# A nanobody against a bacterial CENP-V/GFA domain-containing protein

Target sequence: MLTPGRCQCGNISFILEWLPDPIAIPARACSCSFCATHAGVWTSCPSGKLQVRIRNPAQVRKHSFATETAQFHVCEGCGDVPLVTSQIEGQTFAVVNTHALQGIAPALLKHQSTSFDGESAEARMARRRQHWIAEVLISEDPL

Starting nanobody sequence: DVQLVESGGGLVQPGGSLRLSCAASESSISNDWMAWYRQGPGEQRELVAVILAGDIERYADSVKGRFTISRDNAKNMVYLLMSNLRPEDTAVYYCNRLFEEPWGQGTQVTVSS

Predicted starting complex, target first:
Amino acid sequence: MLTPGRCQCGNISFILEWLPDPIAIPARACSCSFCATHAGVWTSCPSGKLQVRIRNPAQVRKHSFATETAQFHVCEGCGDVPLVTSQIEGQTFAVVNTHALQGIAPALLKHQSTSFDGESAEARMARRRQHWIAEVLISEDPL
Amino acid sequence: DVQLVESGGGLVQPGGSLRLSCAASESSISNDWMAWYRQGPGEQRELVAVILAGDIERYADSVKGRFTISRDNAKNMVYLLMSNLRPEDTAVYYCNRLFEEPWGQGTQVTVSS
């Protein structure tokens, strides 16, 4: 299944290729204040492929929390957060915001609440390696 | 600003082939994500194929193995080669940059015996 997505203004856009085709799409709500403010509901497909295009990289702010293991890509033009990345052993892993997805049947979304309080950095990275999108290419347009 | 003009549609029998063309009249499309969409009668417009920077190709499952997207940057052209056509491929086909408006007139493809 091929799913396009973007922030509201289109500065950050992507194509997610699902492998396998999903029966249910996990929609993992994060309860932290940042995600609540930016409607952060995350999904991934470990064997999927994600291609990201950034039209104006100067309008993208990378936000990190205290653990600094993940970067939230914030579009400064519209305030949306279409994806989060994590670097693990030189490889980029990602999740996408379900609110950025286009053309997804609502019946496919399986909403979940998620808390990883007390998780070590090692456990967090191992979990991301297992569950996050592992094939990620980010392309920036020339300034 | 950028005018994209679709052509190459027509009437074809099931199992037939067509090549659609998309001509861009402005600056290079080589860095752009170019897409083919289609809209059947009474249906919503759907993404069929996309060609990314570096000529990476992605396809909707309904057309995988039958359709091929390509581009010629020197001619500022995007193509959709359609093979083994089926009646369900009957639609108006549109070319655009991914997520961009406005839409052109499109090109009609009719697969009928």

The site on this CENP-V/GFA protein lay mainly across strands, where nonpolar L2, P4, F14, I15 and V52 mingled with polar S13 and Q51 and charged R6, E17 and R53. Target loops contributed C9, G10 and R55. Residues are numbered sequentially along each chain, without an antibody numbering scheme.

Each step mutated the parent, meaning the best design up to that point. All structures and outcomes reflected a prediction model's view of the interface, and none came from a laboratory.

## CDR2 and CDR3 against the target strands

Step 1 made Y59F in CDR2, where the tyrosine only grazed target L2. The binder's predicted grip was thereby left about as it was, and the parent was kept. F59 brushed target L2 and E17, while binder V50 lost contact with target I15. The hydroxyl appeared dispensable.

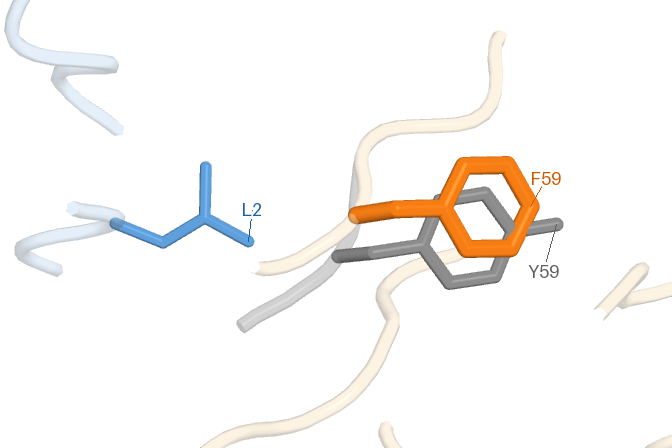
Y59F beside target L2, with the old side chain in gray, the new one in orange and target residues in blue. Here and below, any dashes link polar atoms that lie close in one sampled model; only those that persist from model to model count as bonds in the text.

Step 2 made R58A in CDR2. The arginine had rested on target L2, formed a salt bridge with E17 and hydrogen-bonded to Q51, though it lay near the like charge of K49. Per the model, the mutation probably lowered affinity sharply, and it was dropped. No reliable pose emerged, suggesting that a methyl group was too small to cover this surface.

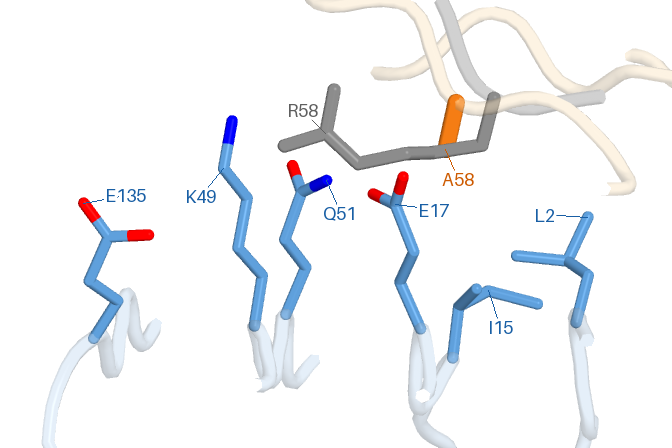
R58A among target L2, E17, K49 and Q51.

Step 3 paired N31T in CDR1 with F99Q in CDR3. N31 had scarcely reached target R53, whereas F99 lay against P4, G5, R6, S13 and Q102. Following these mutations, the binder was predicted to bind about as strongly as before, so the parent stood. T31 remained marginal. Q99 kept contact with target P4, G5 and R6 and hydrogen-bonded to the G5 backbone, perhaps compensating for the missing ring.

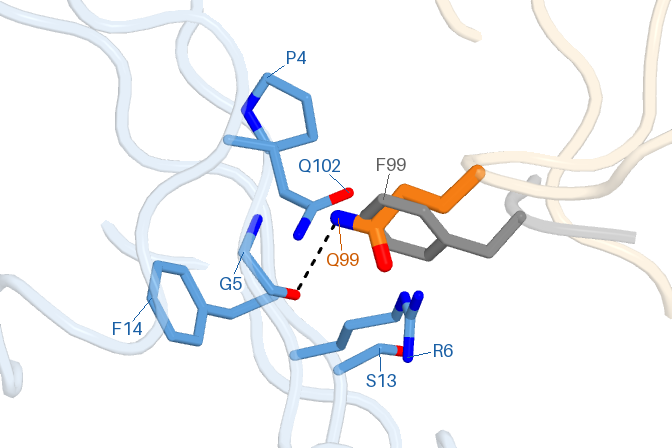
F99Q near target P4, G5, R6 and S13.

Step 4 combined R58L with the CDR3 mutations R97Q and E100P. R58 had engaged target L2, E17 and Q51, R97 had no lasting partner, and E100 skimmed target R55. With these mutations, the modelled complex seemed more tightly bound, and it became the parent. L58 sat on target L2 and I15, while Q97 and P100 made no consistent contact. Leucine plausibly suited that nonpolar patch and relieved repulsion from target K49, but its share of the gain was not isolated.

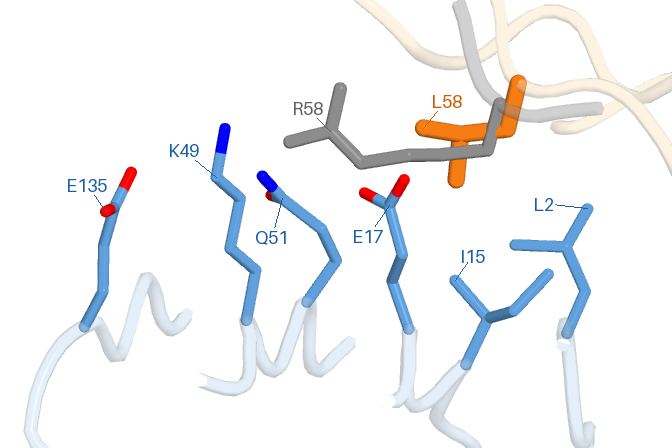
R58L with target L2, I15, E17 and K49.

Step 5 altered the binder by L58F and F99I. L58 had covered target L2 and I15, and F99 had covered P4, G5, R6 and S13. The computed grip stayed much the same, and neither mutation was retained. F58 met target L2, E17 and Q51, and I99 moved to R55. Binder Q97 and L98 gained backbone hydrogen bonds to target R55 and S13, respectively, and binder P100 reached target R6, while L98 left target P4. Gains and losses apparently balanced.

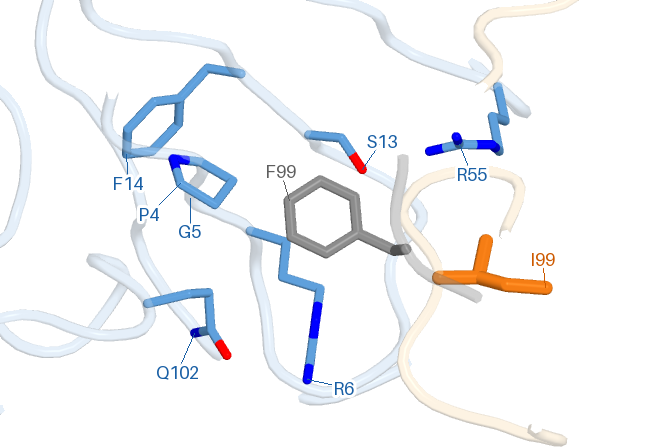
F99I amid target P4, R6, S13 and R55.

Step 6 made Y59F on the current parent, whose tyrosine still lay at the fringe of target L2. The model suggested little change in affinity, and tyrosine stayed. Phenylalanine made the same glancing contact, consistent with a peripheral position.

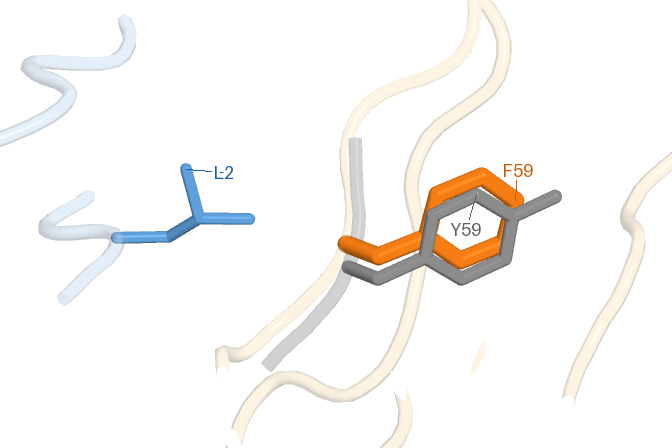
Y59F next to target L2.

Step 7 introduced L58D and F99N, replacing the leucine on target L2 and I15 and the ring on P4, G5, R6 and S13. Afterward the binder was expected to bind far more weakly, and the pair was discarded. The model could not place it with confidence. A carboxylate facing nonpolar residues near target E17 was a likely liability, although the short, polar N99 may also have contributed.

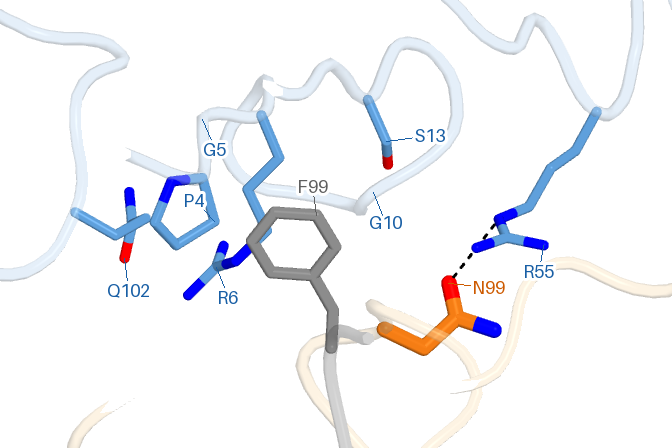
F99N with target P4, G5, R6 and S13.

## CDR1 and CDR2 around target Q51 and R53

Step 8 made L52F in CDR2, where leucine had leaned on target Q51. With this mutation, the predicted complex seemed much more loosely bound, so leucine remained. F52 touched target I15 as well as Q51, but binder W33 lost its contact with target F14. The rigid ring may have crowded the tryptophan out of its preferred position, at a cost the added contact did not repay.

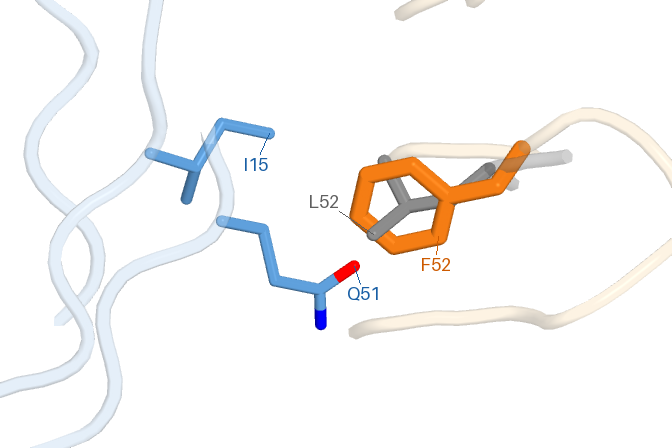
L52F beside target I15 and Q51.

Step 9 brought together N31P, W33D and L98Q. N31 had grazed target R53, W33 in CDR1 had spread across F14, Q51, V52 and R53, and L98 in CDR3 had rested on P4. The predicted grip was greatly loosened, and the parent was kept. No dependable pose remained. Exchanging a broad indole for a small acid was a plausible cause, but could not be separated from the other mutations.

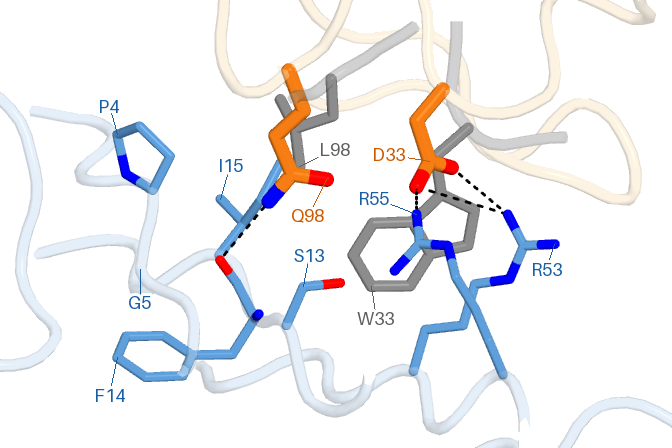
W33D and L98Q among target P4, F14, I15 and R53.

Step 10 combined D32S, L52N and L98E. D32 in CDR1 had formed a salt bridge with target R53, while L52 touched target Q51 and L98 touched target P4. According to the model, affinity probably fell steeply, and the set was rejected. The binding geometry was uncertain. Removing an ion pair and making nonpolar side chains polar could each have been costly.

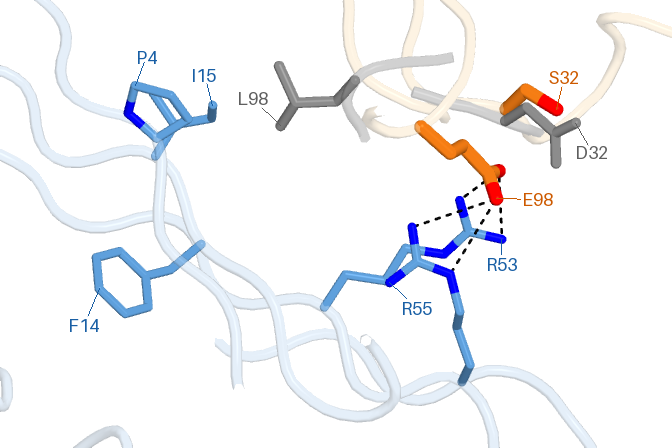
L98E and D32S with target P4, I15 and R53.

Step 11 made W33Y alone, changing the ring that lay on target F14, Q51, V52 and R53. Following this mutation, predicted binding was far weaker, and tryptophan was retained. The model found no convincing pose. Aromatic character alone seemed insufficient, perhaps because the smaller phenol could not span both target strands as the indole had.

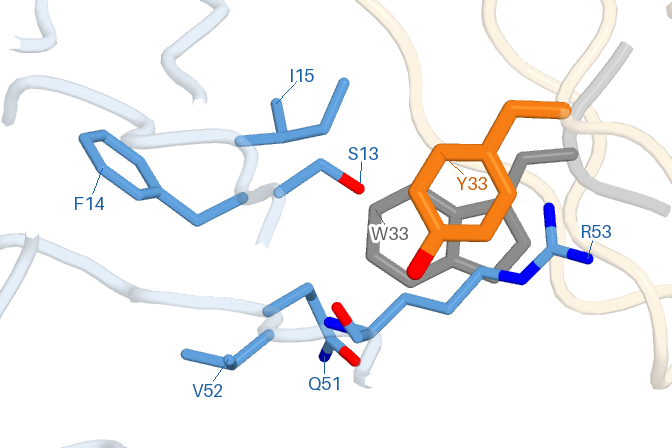
W33Y against target F14, Q51, V52 and R53.

Step 12 changed CDR2 by L52M, I56H and Y59G. L52 had contacted target Q51, I56 had no regular partner, and Y59 just reached target L2. The modelled complex seemed about as tightly bound, and the parent stood. The new residues reproduced that contact pattern. Flexible methionine could presumably adapt at position 52 where phenylalanine could not.

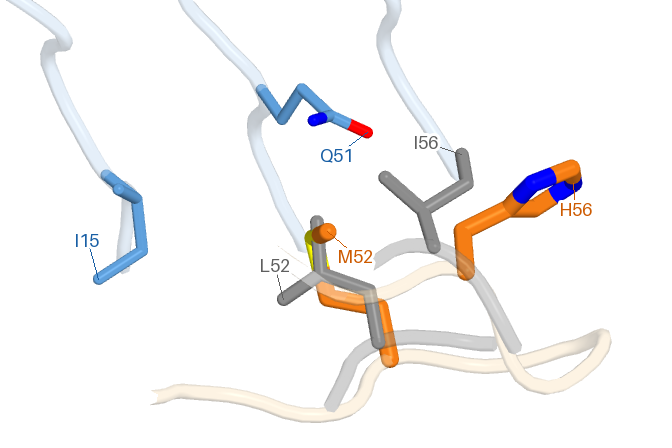
L52M and I56H near target I15 and Q51.

Step 13 altered the binder by W33S, removing the indole from target F14, Q51, V52 and R53. Its computed grip was thereby loosened severely, and the mutation was dropped. No trustworthy pose was obtained. Serine probably left bare much of the surface that tryptophan had buried.

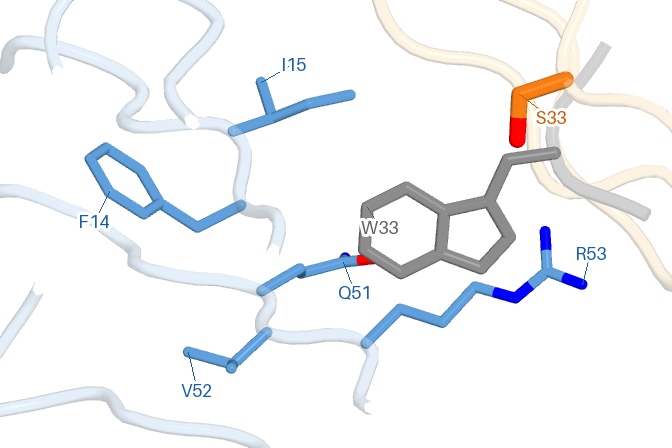
W33S with target F14, I15, V52 and R53.

Step 14 made W33K at the same contact with target F14 and Q51 through R53. Per the model, lysine probably reduced affinity greatly, and the parent was unchanged. Placement was again uncertain. Lysine offered length without a flat face, and its charge may have been unwelcome beside target R53.

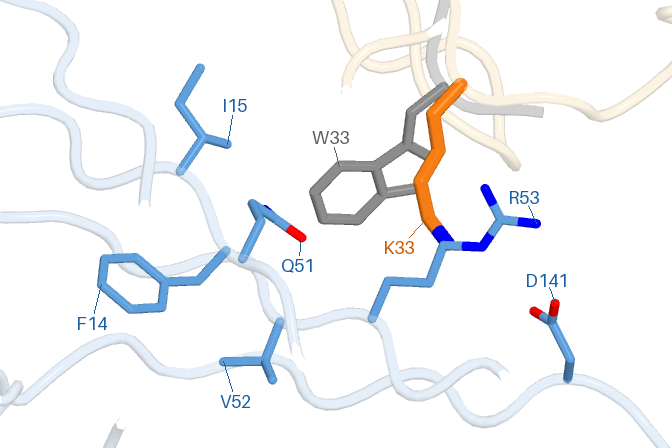
W33K laid onto the parent's pose, with target F14, Q51, V52 and R53.

## CDR3 near target R6, and CDR2 at Q51

Step 15 paired Q97V with F99E. Q97 had made no persistent contact, and F99 lay over target P4, G5, R6 and S13. Following these mutations, the binder was predicted to bind more strongly, and both were carried forward. E99 formed a salt bridge with target R6, and binder P100 settled against the same arginine. Charge pairing may have helped, though V97, still without a steady partner, could have shaped the loop.

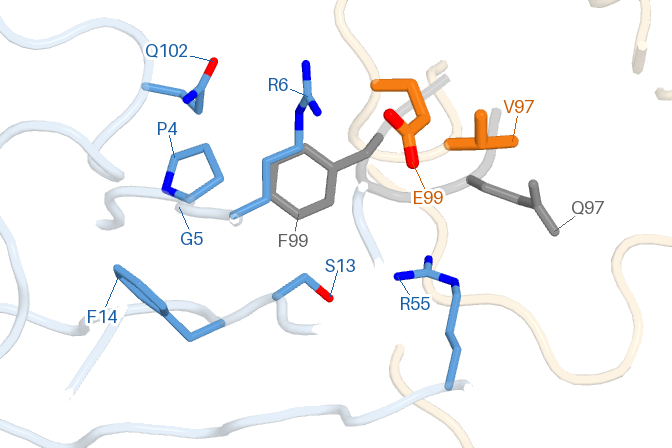
F99E and Q97V with target P4, R6, S13 and R55.

Step 16 made L52S, shortening the side chain that rested on target Q51. With serine, the computed complex seemed about as tightly bound, and leucine was kept. S52 had no stable contact and binder W33 left target F14, but binder N31 gained a backbone hydrogen bond to target R53 and binder L58 reached target Q51. These adjustments may have compensated. The result also cautioned against blaming the L52F penalty solely on the lost F14 contact.

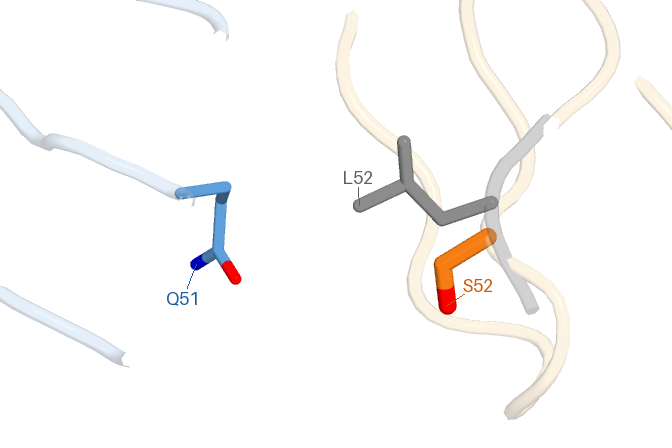
L52S beside target Q51.

Step 17 altered the binder by E99M, replacing the glutamate paired with target R6. Its predicted grip was thereby tightened, and the mutation was adopted. M99 lay against target G10 and R55, and binder P100 added a contact with target C9. Binder V97 and L98 made backbone hydrogen bonds to target R55 and S13, while binder K64 lost its salt bridge to target E17. Methionine apparently seated CDR3 in a way that outweighed the lost ion pairs. Similar hydrogen bonds had appeared in step 5 without a net gain, so they were probably only part of the explanation.

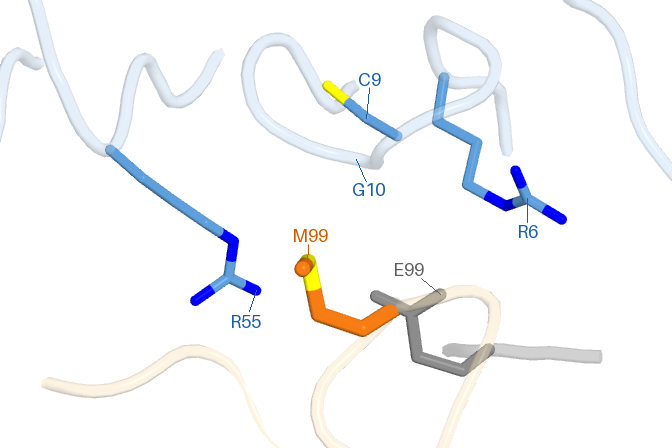
E99M among target R6, C9, G10 and R55.

## The assembled interface

The best design carried R58L, R97V, F99M and E100P, and was predicted to bind far better than the starting nanobody.

Final sequence: DVQLVESGGGLVQPGGSLRLSCAASESSISNDWMAWYRQGPGEQRELVAVILAGDIELYADSVKGRFTISRDNAKNMVYLLMSNLRPEDTAVYYCNVLMPEPWGQGTQVTVSS

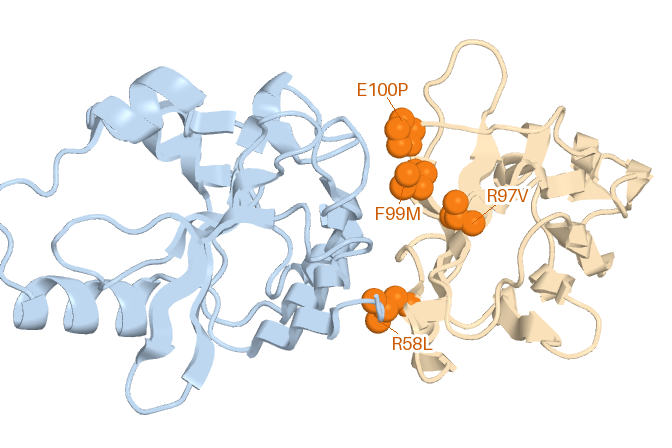
The whole final complex, with the target in pale blue, the binder in pale orange and side chains that differ from the start as orange spheres.

The predictions favored tryptophan at binder position 33, spread over target F14, I15 and Q51 through R53, and no tested replacement served. They favored a substantial nonpolar side chain at binder position 58, over target L2. In CDR3 they preferred methionine at 99 against target G10 and R55, accompanied by P100 on target R6 and C9 and by backbone hydrogen bonds from 97 and 98. Binder D32 paired with target R53, and binder L47, V50 and L98 supplied nonpolar contacts, though none of these was tested alone.

Binder position 59 was permissive, and 52 accepted leucine, methionine or serine. The predictions argued against phenylalanine at 52 and alanine at 58 and, less certainly because other mutations came with them, against an acid at 58 or polar residues at 98.